The target was the methylated-DNA--[protein]-cysteine S-methyltransferase from Burkholderiales.

Target sequence: MIWLHGFDTALGRCGIAWNERGVCGSQLPEATPNLSRDRLRQRFPAGRETDQLPPVIAAAVRAVQRLLSGQLNDDQELLAIVLDDSALPEFQRQVLAQTRLIPLGQTLSYGELAAQLGQPGAARAVGQAEGHNPFAPIVPCHRVLARGSAAGGFSAHGGLHTKLALLRLEARATADRPGRQAELPF

Starting minibinder sequence: DSFYDRDYFNDFFAQVRRLLRALDRLERTGDPARRRRARRLRRRLREMQRRARAYYRANFGSSLAA

Computed backbone of the complex, before any changes:
């Protein structure tokens, strides 16, 4: 069974999907709340909408709301979210796991991430894995940029303005603070 | 609460293992600041793991032994 929930954030209406194994999808806002709901339902046509959130899903929603309001000091709340990545290819799982370790307020290039994976020639494959990230912004693909761009490489495809907004929020949230680790919920 | 069953915790443990492997890769970069951060995150993930294992033993291991 897949459950769906839309929720408001400072950047617009986000969506989350989960099953018995964990979060199986999340999404950044579309242009309107109706478009956000339509996209969530299109991604998960067998999913059922609910306002009855398990405690760990409610915590995940709150962590995303805090991230998008610039209220997180570190990534501990996001790292505690259990993702069902069982449908993803192994390379993509490795890319997304490595991406989750990029600190709030920091970025890497696709080539730098590929080098961390031990595959320094795989920048294009990393970019494809990030572009198909089903867990934005819990997996922070917005922190992975094309080399040589002031705000990273951008495509004309959707999500660019939200990606820039997130990077700006994170830069402001970390400008005056050394990293501070909050205790994880477990 | 049925959401916190064995399958949820098994997925949590699998996720922690994947993150620990990603930290091993990060430590190989040679950057001292990245290595210090990776050691801190490893300690936090190991603490999460210990607490989840304690919870798992208390709620599943002792009550359902056949």

All structures and binding outcomes described here were predicted by computer, not measured in the laboratory.

## Round 1: R28Y

What R28Y did was reduce predicted binding. Neither the arginine nor the tyrosine at this position in the binder's first helix made a lasting contact with the target, so the contacts did not explain the loss. The starting sequence remained the working design.

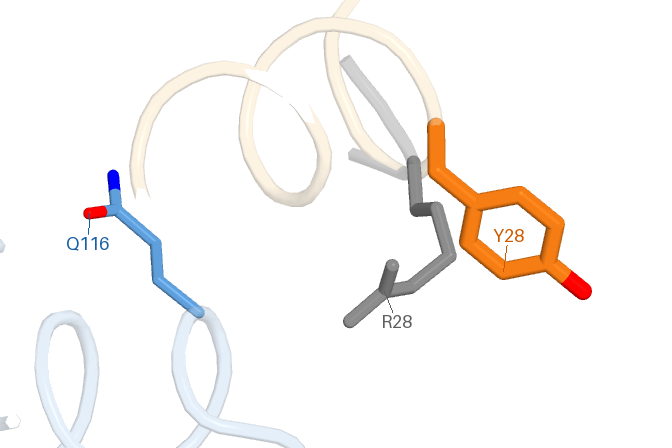
The R28Y change, with the old side chain in gray, the new one in orange and target residue Q116 in blue. Each close-up shows one of several predicted models, with close polar atoms joined by dashes; the text counts only contacts that most of the models share.

## Round 2: M48L

The predicted outcome of M48L for engagement of the target was a large loss. M48, in the binder's second helix, had rested against target A80, whereas the leucine variant could not be placed on the target with confidence. Leucine is also hydrophobic, but it is shorter and branched, so the contact may have depended on methionine's reach and flexibility. M48 was retained.

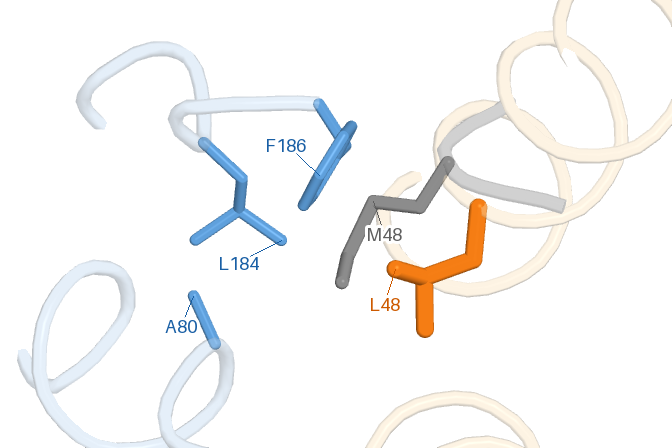
The M48L change, shown with target residues A80, L184 and F186.

## Round 3: F9E

F9E proved a major setback for modelled binding. F9, in the binder's first helix, had no stable target contact, yet the glutamate variant had no reliable binding arrangement. No lost contact accounted for this, although replacing an aromatic ring with a charge may have disturbed the binder's own packing. The change was discarded.

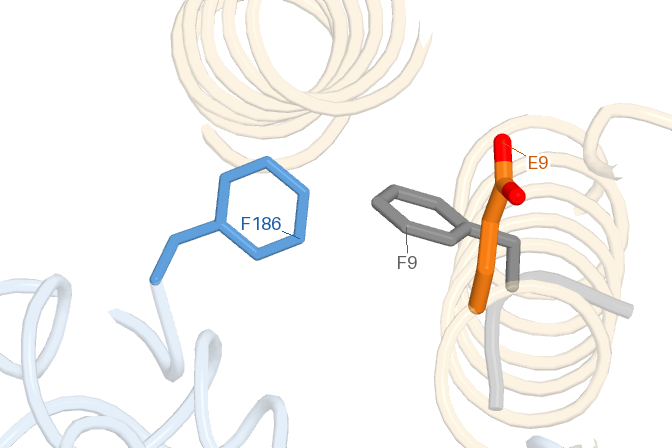
The F9E change, shown with target residue F186.

## Round 4: F12Y

F12Y made predicted binding much weaker. The ring of binder F12, in the first helix, had lain against target V82, and with tyrosine the binder's placement became uncertain. The two residues differ by only a hydroxyl group, which suggested that this nonpolar site lacked either room or a hydrogen-bond partner for it. The working design kept F12.

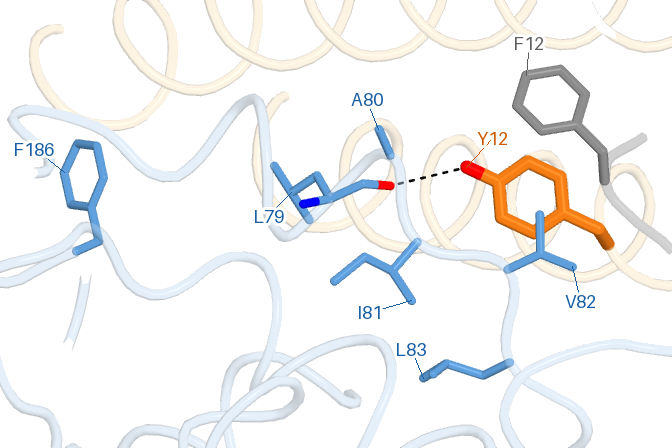
The F12Y change, shown with target residues L79 through L83 and F186.

## Round 5: Y4M

With Y4M, the binder was predicted to hold the target more tightly than the working design did. Near the start of the first helix, methionine leaned on target V56 as tyrosine had, while elsewhere binder R25 lost its packing against target Q98. The contacts gave no clear reason for the gain, though a flexible nonpolar chain may have fitted the valine better than a bulky ring. Y4M was carried forward into the working design.

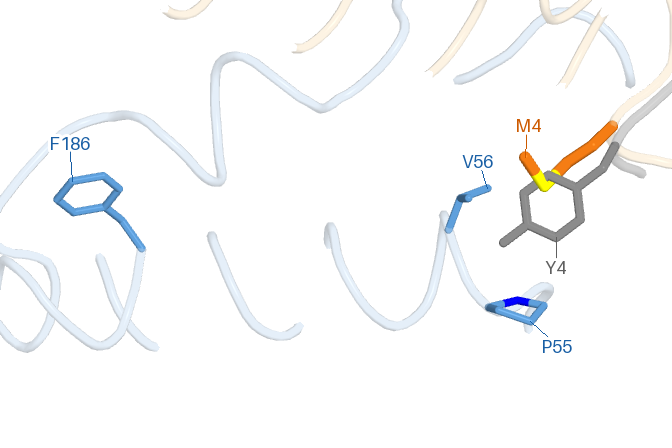
The Y4M change, shown with target residues P55, V56 and F186.

## Round 6: M4P

Swapping in M4P left an about equally good binder in the prediction. Proline only grazed target V56, against which methionine had packed, and binder F3 lost its contact with target W18. Close packing at position 4 therefore seemed dispensable, and the previous gain may have owed more to removing tyrosine than to adding methionine. M4 stayed.

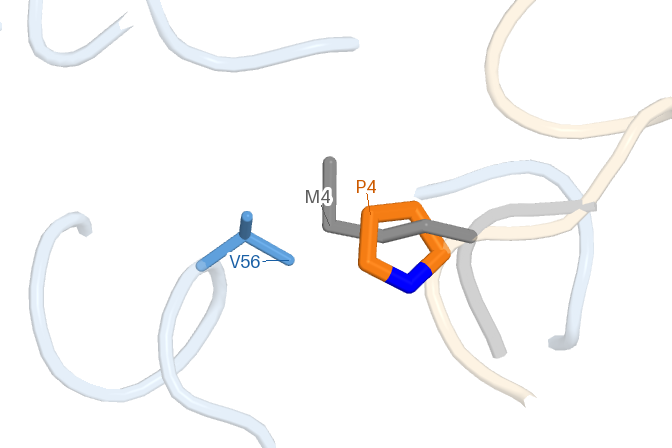
The M4P change, shown with target residue V56.

## Round 7: R34L

The effect of R34L was to lower computed binding. From the binder's second helix, arginine had brushed target L108 and Q116, and leucine brushed only Q116. Such faint contacts explained little, although a charged side chain may have suited the edge of the interface better than a hydrophobic one. The change was not adopted.

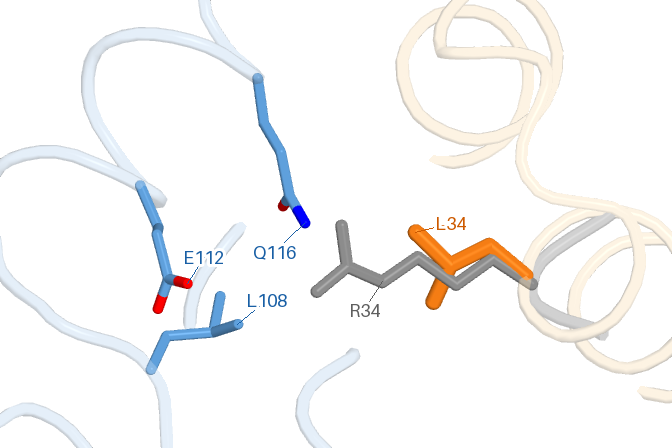
The R34L change, shown with target residues L108, E112 and Q116.

## Round 8: R18E

For predicted engagement of the target, R18E brought essentially no difference. R18, in the binder's first helix, had formed a salt bridge with target E90 and packed against R93 and A97, at the price of lying near the positive charge of R93. Glutamate kept only the A97 contact. Relief of that repulsion may have offset the lost salt bridge and packing. The working design kept R18.

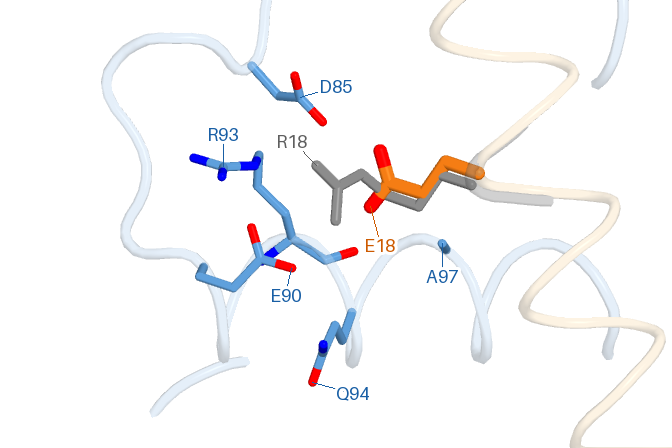
The R18E change, shown with target residues D85, E90, R93, Q94 and A97.

## Round 9: L26E

L26E counted as a heavy loss for expected binding. Binder L26, in the first helix, had made only glancing contact with target Q98 and Q116, but the glutamate variant gave no dependable complex. Those contacts seemed too slight to explain the result. Possibly the position was partly buried, where a carboxylate would pay a high price for shedding water. L26 was retained.

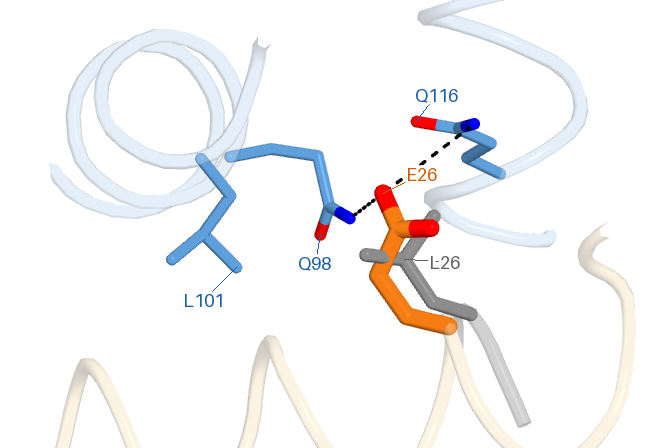
The L26E change, shown with target residues Q98, L101 and Q116.

## Round 10: Q15K

Q15K made modelled binding far weaker. From the first helix, binder Q15 had formed hydrogen bonds with the target backbone at L79, I81 and L83, and another with target R100. The lysine variant found no convincing position on the target. A glutamine amide both donates and accepts hydrogen bonds, whereas lysine's side chain only donates, and it probably also brought a positive charge close to R100. The change was rejected.

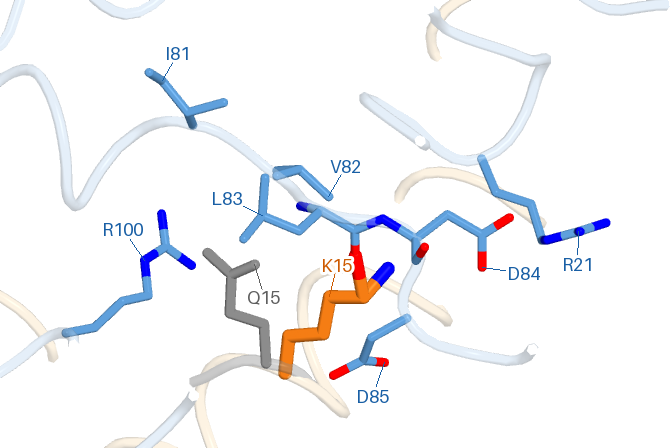
The Q15K change, shown with target residues R21, I81 through D85 and R100.

## Round 11: Q15V

Introducing Q15V left a much poorer predicted binder, again without a trustworthy placement. Valine's short, nonpolar side chain could supply none of glutamine's hydrogen bonds to the target backbone or R100. Because a charged and an uncharged replacement both fared badly, loss of the amide was a likelier common cause than charge alone. Q15 stayed in the working design.

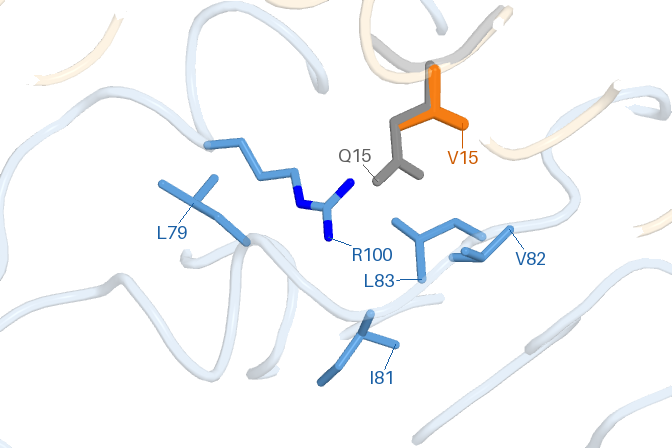
The Q15V change, shown with target residues L79, I81, V82, L83 and R100.

## Round 12: L26M

What L26M did, in essence, was leave predicted binding as it was. Methionine skimmed target Q98 and Q116, as leucine had, and also just reached L101. Elsewhere, binder R18 lost its salt bridge with target E90. Set beside L26E, the result suggested that position 26 needed hydrophobic character more than a particular shape. The working design kept L26.

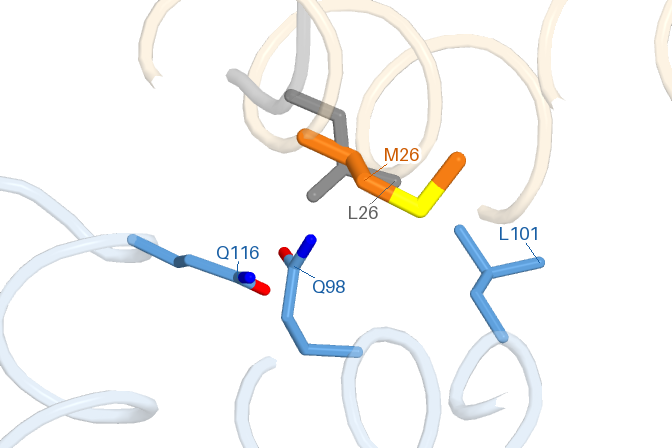
The L26M change, shown with target residues Q98, L101 and Q116.

## Round 13: D11F

The computed outcome of D11F was no appreciable shift in binding. D11, in the binder's first helix, had packed against target R21 and formed a salt bridge with it, but also lay near the like charge of target D84. Phenylalanine rested against R21, D84 and S86. Broader packing and the removal of a repulsion may have balanced the lost salt bridge. The change was not carried forward.

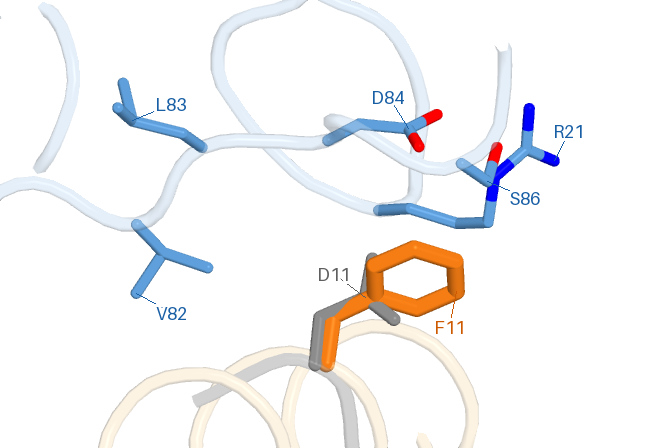
The D11F change, shown with target residues R21, V82, L83, D84 and S86.

## Round 14: Y8W

Y8W was a step backward for predicted binding. Binder Y8, in the first helix, had sat against target G22, V56 and V82. Tryptophan kept both valine contacts, lost G22 and added R21 and F186. Binder M4 also gained contacts with target P185 and F186, and binder F9 with F186. More contact thus did not mean a better design, perhaps because the larger ring fitted less well beside G22. Y8 was retained.

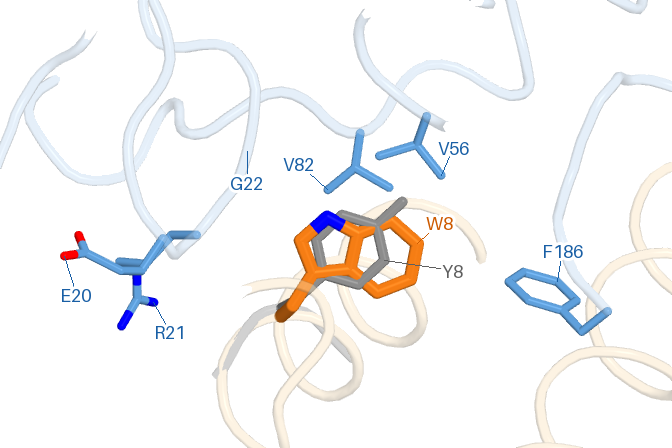
The Y8W change, shown with target residues E20, R21, G22, V56, V82 and F186.

## Round 15: D11N

D11N made predicted binding stronger. Asparagine gave up aspartate's salt bridge with target R21 but still packed against that residue, and it formed hydrogen bonds with the target backbone at R21 and L83. The repulsion from target D84 also disappeared. Since phenylalanine had removed the same charge without a gain, the new hydrogen bonds were the likely advantage. D11N joined Y4M in the working design.

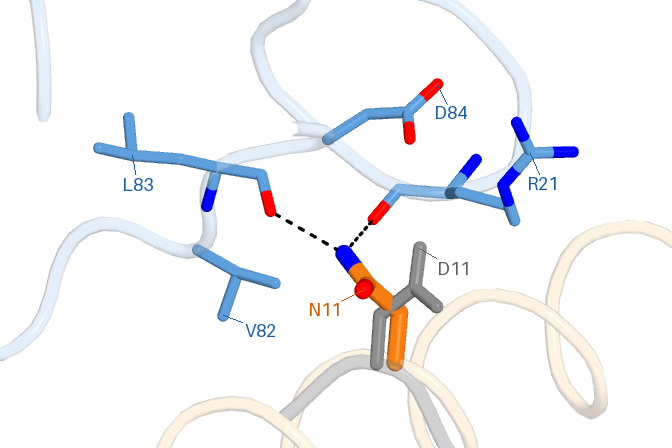
The D11N change, shown with target residues R21, V82, L83 and D84.

## Round 16: R37N

With R37N, the binder was expected to be roughly on par with the working design. Arginine, in the binder's second helix, had lain against target P103, whereas asparagine lay against target L184. One contact apparently substituted for the other, or neither contributed much. R37 was kept.

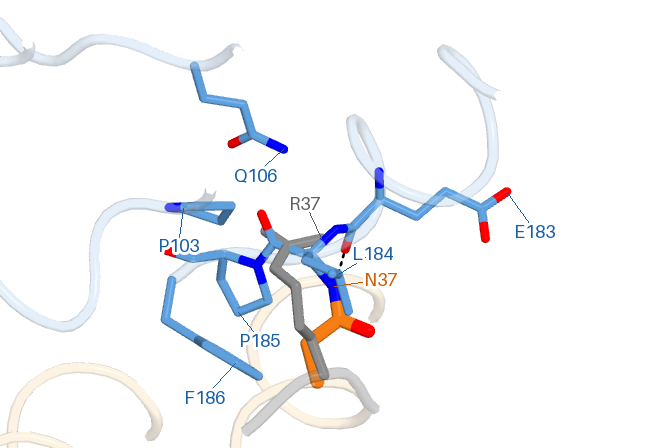
The R37N change, shown with target residues P103, Q106 and E183 through F186.

## The resulting design

The best design overall was Y4M/D11N. It was predicted to bind far better than the starting design, and its interface was modelled with confidence.

Final sequence: DSFMDRDYFNNFFAQVRRLLRALDRLERTGDPARRRRARRLRRRLREMQRRARAYYRANFGSSLAA

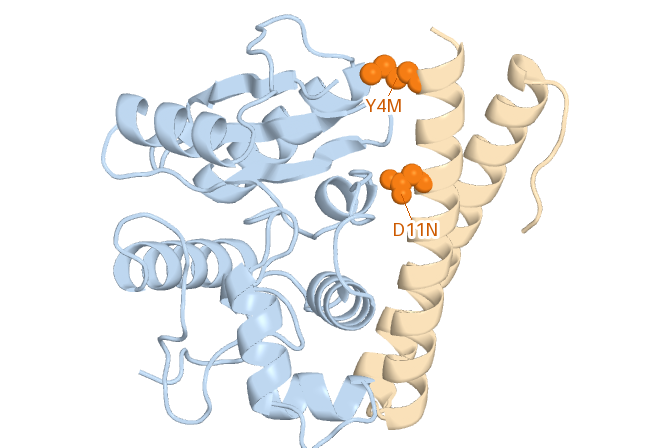
The whole final complex, with the target in pale blue, the binder in pale orange and the side chains changed by Y4M/D11N as orange spheres.

Taken together, the predictions favored a binder whose first helix offered neutral amides to the target's backbone. In the final complex, binder N11 formed hydrogen bonds to target R21 and L83, and binder Q15 to target I81 and L83. Around these, the predictions favored particular packing shapes: tyrosine at binder position 8 against target G22, V56 and V82, phenylalanine at 12 against V82, and methionine at 48 against A80. Binder L19, A22, L23 and R25 extended the interface over the target helix bearing A97, Q98, R100 and L101, but their preferences went untested.

Some binder positions mattered despite little direct contact. The predictions favored methionine or proline over tyrosine at 4, leucine or methionine at 26, and the original F9, R28 and R34. Positions 18 and 37 each tolerated the one alternative tried. The changes to avoid were loss of the amide at 15, a larger aromatic side chain at 8 or 12, leucine at 48, and a negative charge at 9 or 26.